A nanobody against a helical face of cellulose synthase

A protein surface rich in glycine and alanine gives a binder few side chains to grip. This site on a cellulose synthase sequence posed that problem: its helices mixed small residues with leucine, methionine and charged arginines, beside a proline-containing loop. A nanobody had to fit the shallow relief while accommodating the polar groups it covered. All structures and binding changes described here were computed, not measured.

Target sequence: MVYAVATDSWGSLVPDQITEQNALTYFARRGVAAQWRTFLRAMMETLESHLDAPGREGMMRLVGARMAALMPLPACATLGELEARINDALATVDWGYVQMSLDLGNRTMVLRHVAAPLVGTHADLNGSWIGSVLEGLYAGWLGSQPGAEPSVPVRKWSPDGAALLLRYANIPG

Starting nanobody: EVQLVESGGGLVQAGGSLRLSCVASGINASLEWMAWYRQPPGNERDWVATILFERIKYADSVKGRFTVSRDNAKNTLYLQMNSLEPEDTATYYCWDNFYDIWGQGTLVTVSS

Here is the predicted structure of the unmutated complex.
């Protein structure tokens, strides 16, 4: 279901970015099949009672890496090909899509993930744990490419509602 | 709190061997996704090897000479280094993806 958005002729009556964010959140939640929604919430709330935040984040990254292994990518010659193959894989599981770009000034790759599924918990209403799964998923996929170092981290940078920004960069200590 | 502690470094002649250990203390992290890095004197850290689940990948410069293994019962990751060369001289670090933490490092010096 799509919210009806009034035209510019009623701009003062049509909420701006807040209403758009609320609509995106609504669809992200409904995109998770009813059969799985309660199970996922129960599973995540159980983890919240047994692991602290770093432990849960680490566990979700391992889940993401396992998902990458279950959905292997072919060797890709270009960034555009890699983006397309990643988006093919995401589409098979209804996990949204990614836009990938290079930030040459910082020698990093930026991944903008849109329309990730959303399953909130009592302590995490926005279901931010999906972001940690994406960290592991992308790092697993990117590390699987020929010539890639498989331990280069992918980390959330700046969540902005339905879109997640992640950075892929070698971080020397 | 979770910590990684490397040990087993030291001085060794070229052609020799050393076994490094990385002990994870605190909450058990299962050691599913970990890596070895090294930092030669005056240089940036270089990737050495990564273990992820049942797969191990090595940098070309150490392949065939270095072997990663883990002992989950001891929460320990190992790096067996054989046929050491002077260019292997570095401080060796382990990294754990689960907690996103580094150990303090252990110095390996290979004399010619």
């Amino acid at each position: 279901m799509v919210y009806a958005v009034a035209t510019d002729s009623w701009g003062s009556l049509v909420p701006d970015q807040i209403t758009e964010q609320n609509a995106l959140t609504y669809f992200a939640r409904r995109g998770v099949a009813a059969q799985w929604r309660t199970f996922l919430r129960a599973m995540m709330e159980t983890l919240e009672s047994h692991l602290d935040a770093p432990g849960r984040e680490g566990m979700m990254r391992l889940v993401g890496a396992r998902m990458a292994a279950l959905m292997p990518l072919p060797a890709c010659a270009t960034l555009g090909e890699l983006e397309a193959r990643i988006n093919d894989a995401l589409a098979t599981v209804d996990w949204g899509y990614v836009q990938m770009s290079l930030d040459l000034g910082n020698r990093t790759m930026v991944l903008r993930h849109v329309a990730a599924p959303l399953v909130g918990t009592h302590a995490d209403l926005n279901g931010s744990w999906i972001g940690s799964v994406l960290e592991g998923l992308y790092a697993g996929w990117l590390g699987s490419q020929p010539g890639a170092e498989p331990s280069v981290p992918v980390r959330k940078w700046s969540p902005d509602g339905a879109a997640l920004l992640l950075r892929y960069a070698n971080i020397p200590g | 709190e979770v910590q990684l502690v490397e040990s087993g470094g030291g001085l060794v002649q070229a052609g020799g061997s050393l076994r490094l250990s990385c002990v994870a203390s605190g909450i058990n992290a299962s050691l599913e996704w970990m890596a070895w890095y090294r930092q030669p004197p005056g240089n940036e850290r270089d990737w050495v090897a990564t273990i992820l689940f049942e797969r191990i990948k090595y940098a070309d410069s150490v392949k065939g000479r270095f072997t990663v293994s883990r002992d989950n019962a001891k929460n320990t990751l190992y790096l067996q280094m054989n046929s050491l060369e002077p260019e292997d001289t570095a401080t060796y670090y382990c990294w754990d993806n689960f907690y996103d933490i580094w150990g303090q490092g252990t110095l390996v010096t290979v004399s010619s």

Residues are numbered sequentially along each chain, not by an antibody convention. Substitutions were always in the nanobody, whose three binding loops are CDR1, CDR2 and CDR3. Each variant was built on and compared with the current lead, initially the starting design.

1. The variant combining phenylalanine 53 to leucine and lysine 57 to asparagine in CDR2 with asparagine 97 to aspartate in CDR3 was predicted to be better able to bind. Leu53 still lay against the target's Ala65 and Arg66, while position 57 moved its hydrogen bond from the backbone of target Ala148 to that of Gly143. Asp97 kept a backbone hydrogen bond to target Arg61 and added salt bridges to Arg61 and Arg155. The pose shifted, and the binder's Glu32 paired with target Arg66. Better charge matching plausibly helped, although no substitution could be credited alone. All three were carried forward.

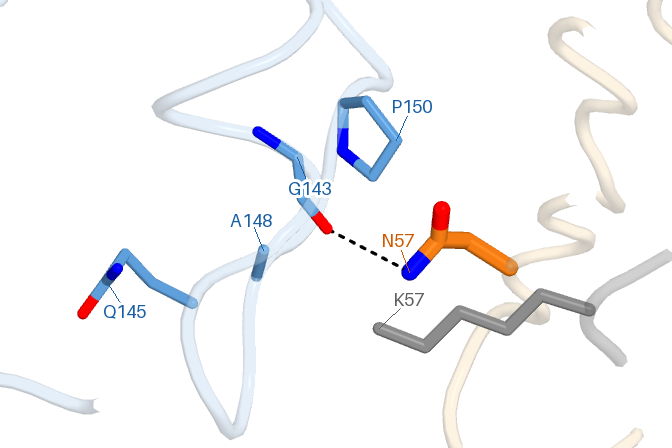
Lysine 57 to asparagine beside target Gly143, Ala148 and Pro150, with the old side chain gray, the new one orange and target residues blue. Here and below, any dashes link polar atoms that lie close in one sampled model; the text follows the consensus of the predictions, so the two can differ.

2. After alanine 29 to threonine (CDR1), arginine 55 to tryptophan (CDR2) and tyrosine 99 to asparagine (CDR3), predicted affinity was far lower, and no reliable pose emerged. Ala29 had made no steady contact, but Arg55 had bonded to the backbone of target Gly143 and Tyr99 had covered target Gly55. Either loss could have mattered, and the lead stood.

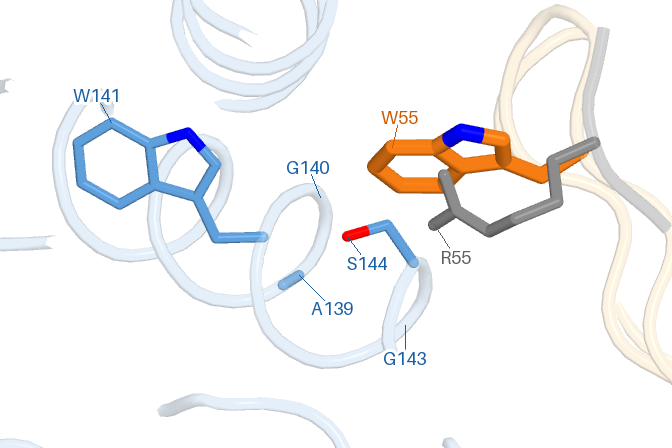
Arginine 55 to tryptophan, laid onto the earlier pose, near target Gly140, Gly143 and Ser144.

3. For aspartate 100 to glutamine in CDR3, the computed verdict was a gain. Asp100 had no steady partner in the current lead, whereas Gln100 rested against target Arg61. The longer, neutral side chain may have supplied contact while removing an unpaired charge. This variant became the lead.

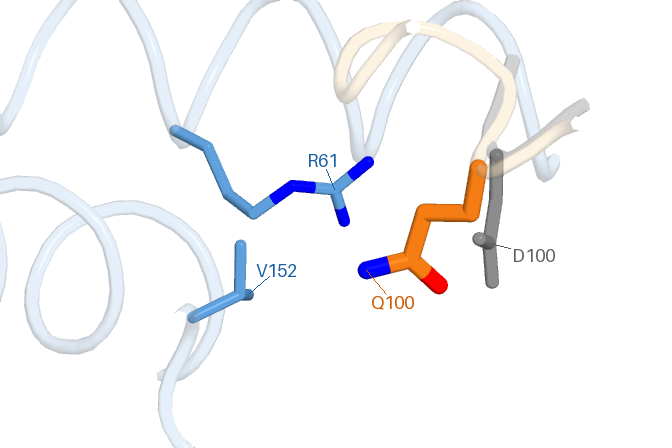
Aspartate 100 to glutamine near target Arg61 and Val152.

4. Arginine 55 to lysine weakened predicted binding. Arg55 had lain against target Gly143 and Ser144 and hydrogen-bonded to the Gly143 backbone; lysine only grazed them. Since the positive charge was preserved, shape and hydrogen-bond geometry seemed to matter here. Arginine was retained.

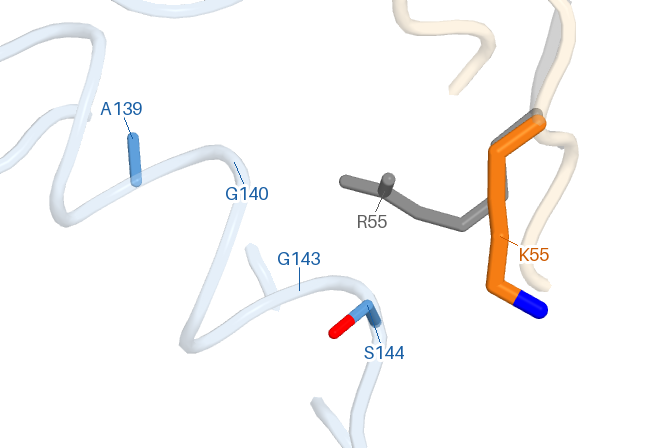
Arginine 55 to lysine near target Gly140, Gly143 and Ser144.

5. With arginine 55 to lysine, aspartate 97 to leucine and glutamine 100 to glycine, expected affinity fell far below that of the current lead. The complex could not be modelled with confidence. Lys55 alone had cost less, which suggested further harm from the CDR3 substitutions: leucine could not form a salt bridge with target Arg61, and glycine had no side chain to lay against it.

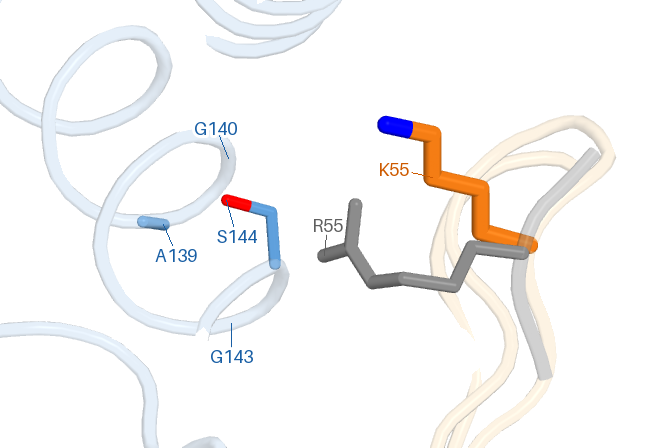
Arginine 55 to lysine, laid onto the earlier pose, near target Gly140, Gly143 and Ser144.

6. Tryptophan 33 to arginine (CDR1), asparagine 57 to tyrosine and phenylalanine 98 to valine (CDR3) were together predicted to leave the binder much less able to bind, with no dependable pose. Trp33 had spanned target Arg61, Leu62, Gly136 and Ala139, and Phe98 had covered Gly55, Gly58, Met59 and Leu62. Flat rings suit helix faces left open by small residues, so their removal was a likely cause. It could not be separated from the replacement of Asn57, which had bonded to target Gly143.

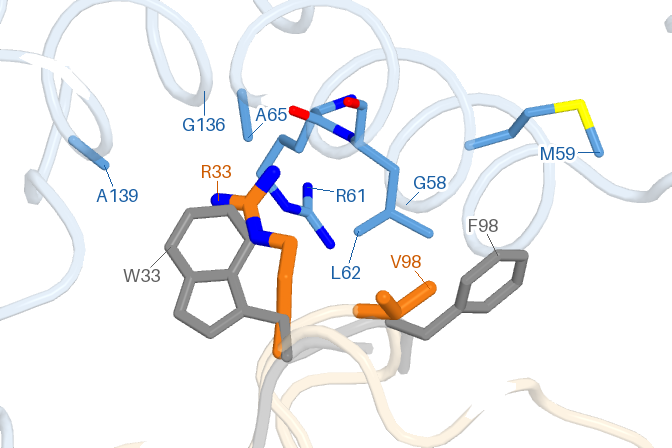
Tryptophan 33 to arginine and phenylalanine 98 to valine, laid onto the earlier pose, near target Gly58, Met59, Arg61, Leu62 and Ala139.

7. After glutamate 32 to valine in CDR1, computed affinity was much lower and the pose became uncertain. Glu32 had touched target Leu62 and formed a salt bridge with Arg66. Valine could offer hydrocarbon to the leucine, but neither the reach nor the charge to engage the arginine.

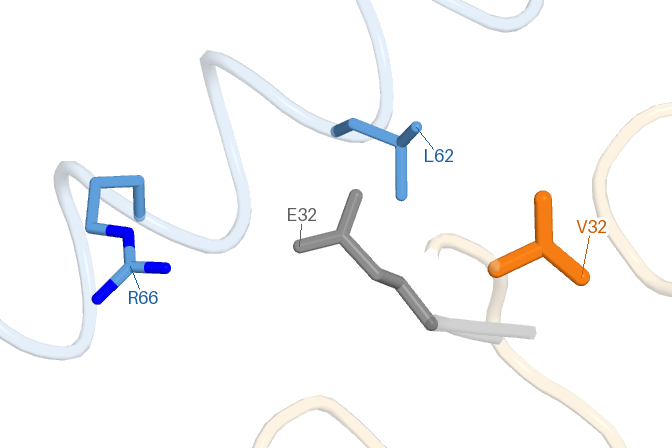
Glutamate 32 to valine near target Leu62 and Arg66.

8. For tyrosine 99 to aspartate, the predicted verdict was a large loss, with no convincing complex. The tyrosine had lain over target Gly55. A short carboxylate is costly to strip of water and was probably a poor cover for that patch of helix.

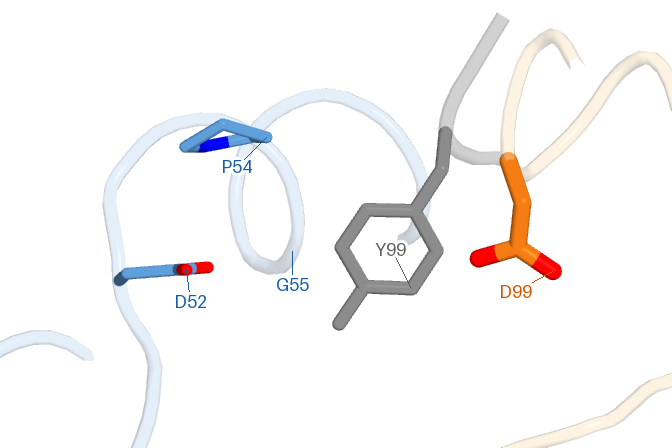
Tyrosine 99 to aspartate near target Asp52, Pro54 and Gly55.

9. Leucine 53 to glutamine greatly weakened modelled binding and left the placement unresolved. Leu53 had fitted against target Ala65 and Arg66. An alanine methyl group and an arginine's aliphatic stem offer a nonpolar surface, which an amide presumably matched less well.

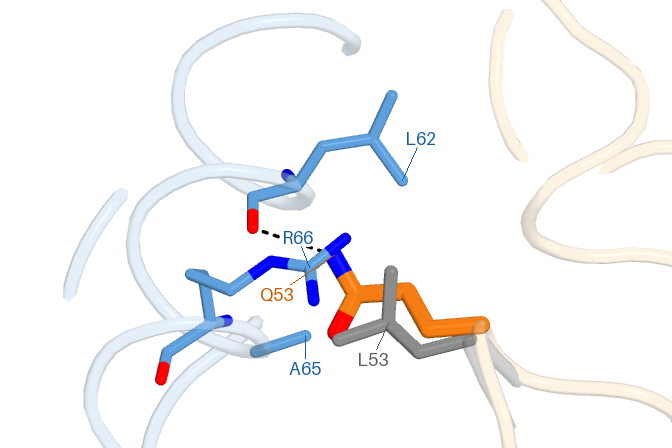
Leucine 53 to glutamine near target Leu62, Ala65 and Arg66.

10. With asparagine 57 to histidine, predicted affinity dropped far below that of the current lead. His57 still touched target Pro150 but lacked the hydrogen bond to the Gly143 backbone. The binder's Arg55 also lost its hold on Gly143, and its Leu52 left target Ala65. The bulkier ring appeared to unsettle CDR2, and a hydrogen bond regained between binder Thr50 and target Ser151 did not compensate.

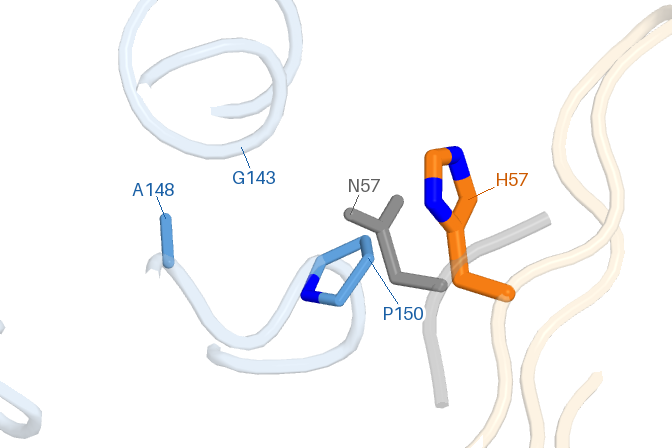
Asparagine 57 to histidine near target Gly143, Ala148 and Pro150.

11. The arginine 55 to glutamine variant was predicted to be better able to bind. Gln55 stayed against target Gly143 but hydrogen-bonded to the backbone of Gly140 instead, and the binder's Leu52 gained contact with target Ala139. The shorter amide may have let CDR2 sit closer to the helix. Taken with the lysine result, this suggested that a well-placed hydrogen bond mattered more than positive charge. Gln55 joined the lead.

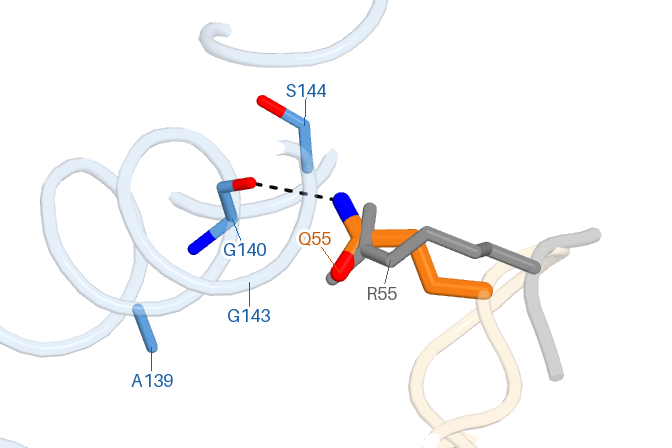
Arginine 55 to glutamine near target Ala139, Gly140, Gly143 and Ser144.

12. After aspartate 97 to asparagine, expected affinity was far lower, and no trustworthy pose remained. Asparagine preserved the approximate shape but removed the charge that paired with target Arg61. The starting design had carried this same residue, so the lead seemed to have come to depend on the salt bridge.

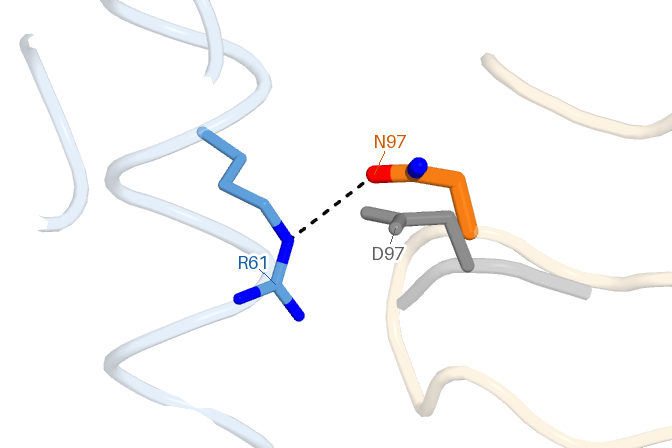
Aspartate 97 to asparagine beside target Arg61.

13. For tryptophan 95 to leucine in CDR3, the computed verdict was a heavy loss, without a settled pose. Trp95 had rested on target Pro153. Proline rings stack well against aromatic faces, and the smaller leucine probably could not replace that surface.

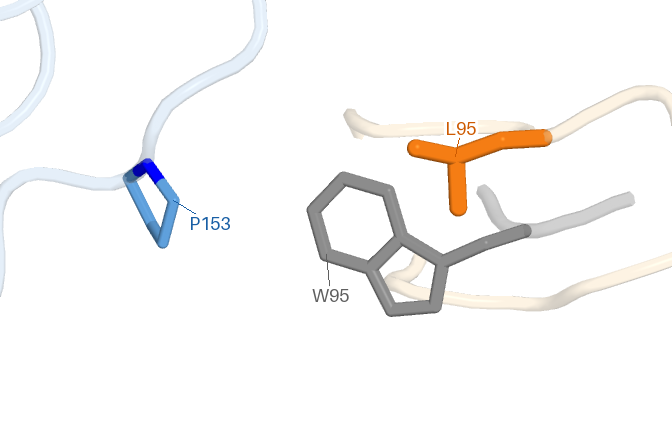
Tryptophan 95 to leucine beside target Pro153.

14. Glutamate 32 to alanine sharply weakened predicted binding, again with no reliable complex. Like valine, alanine could not bridge to target Arg66, and it offered less surface to Leu62. Two differently shaped nonpolar replacements thus pointed to a need for glutamate's charge, its length, or both.

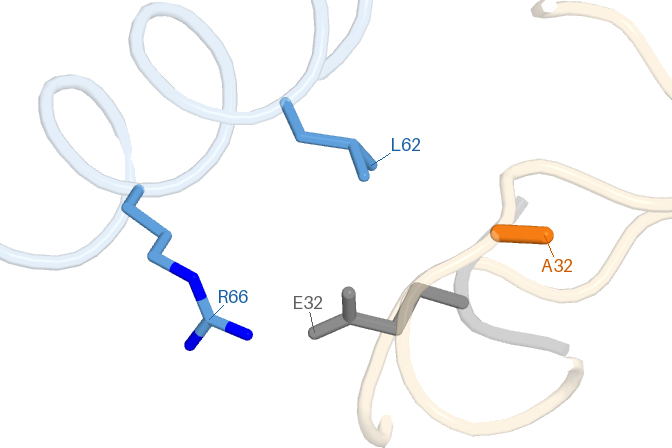
Glutamate 32 to alanine, laid onto the earlier pose, near target Leu62 and Arg66.

15. With tryptophan 33 to tyrosine, glutamine 55 to serine and aspartate 97 to tyrosine, modelled affinity was far below that of the current lead, and the pose was indeterminate. The variant shrank the ring over target Gly136 and Ala139, shortened the side chain that reached Gly140, and removed the charge facing Arg61. Given the Asn97 result, the last might have sufficed, so the other two could not be judged.

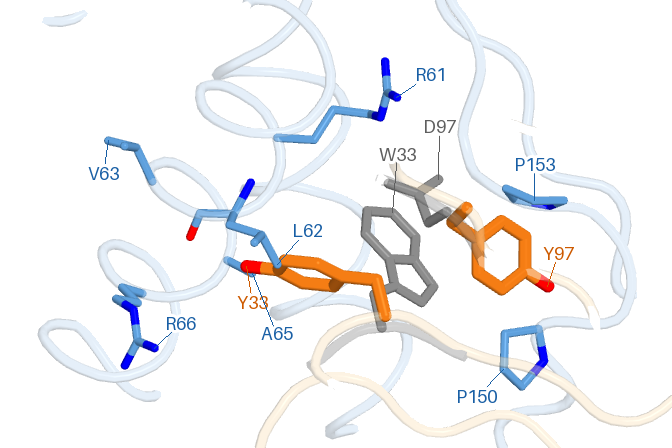
Tryptophan 33 to tyrosine and aspartate 97 to tyrosine, laid onto the earlier pose, near target Arg61, Leu62, Ala65 and Pro153.

16. The tryptophan 95 to tyrosine variant was predicted to be far less able to bind and found no secure placement. Aromatic character alone was therefore apparently insufficient. As the leucine variant also suggested, the full indole may have been needed to meet target Pro153 or to support the binder's own loop.

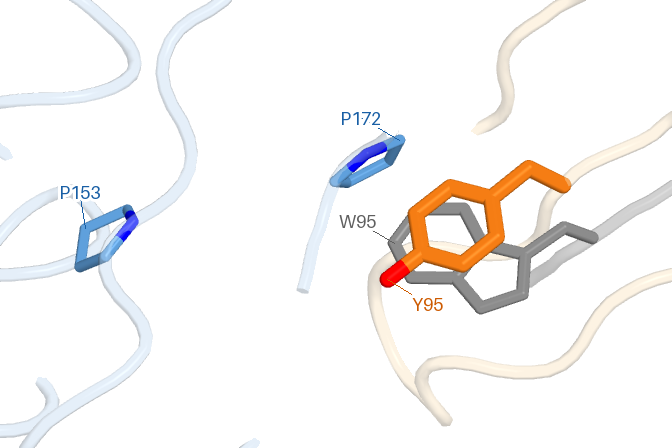
Tryptophan 95 to tyrosine near target Pro153 and Pro172.

17. After leucine 53 to tyrosine, computed affinity was much lower, with no credible pose. Phenylalanine had contacted target Ala65 and Arg66 in the starting design, so a ring was not excluded in itself. The added hydroxyl, or ring bulk in the shifted pose, may have been at fault; the contacts did not settle which.

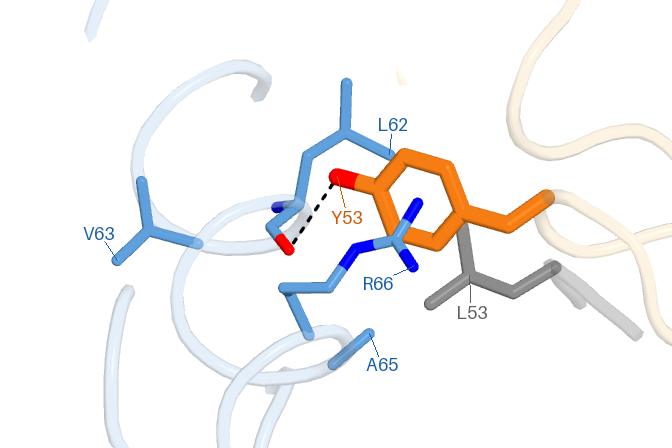
Leucine 53 to tyrosine near target Leu62, Ala65 and Arg66.

The best design was variant 11, carrying Leu53, Gln55, Asn57, Asp97 and Gln100. It had a confidently modelled interface and was predicted to bind far better than the starting nanobody.

Final nanobody: EVQLVESGGGLVQAGGSLRLSCVASGINASLEWMAWYRQPPGNERDWVATILLEQINYADSVKGRFTVSRDNAKNTLYLQMNSLEPEDTATYYCWDDFYQIWGQGTLVTVSS

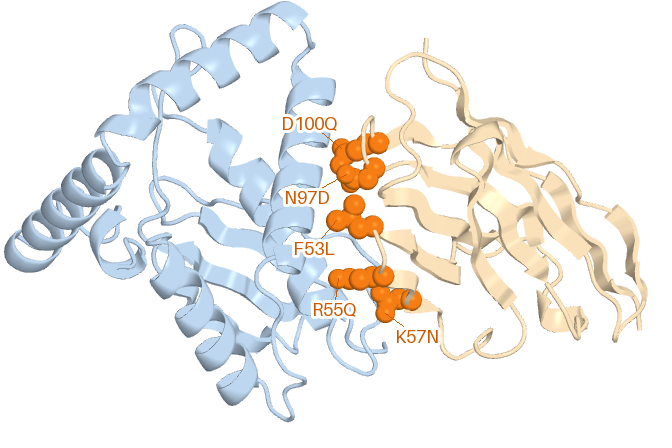
The final complex, with the target pale blue, the binder pale orange and side chains that differ from the start as orange spheres.

The predictions favored a binder that met the target's arginines with acids, Glu32 for Arg66 and Asp97 for Arg61, and covered its flat patches with rings. Trp95 lay on target Pro153, Tyr99 on Pro54 and Gly55, and Trp33 and Phe98 across the helices, although those last two were never varied alone. In CDR2, they favored nonpolar leucine at 53 against target Ala65 and Arg66, glutamine at 55 to reach the Gly140 backbone, and compact asparagine at 57 beside Pro150. Glutamine was preferred to aspartate at 100, though its contact with target Arg61 did not persist in the final model. The changes to avoid were neutralizing the acid at 32 or 97, shrinking Trp95, placing aspartate at 99, introducing polar groups at 53, and using lysine at 55 or histidine at 57.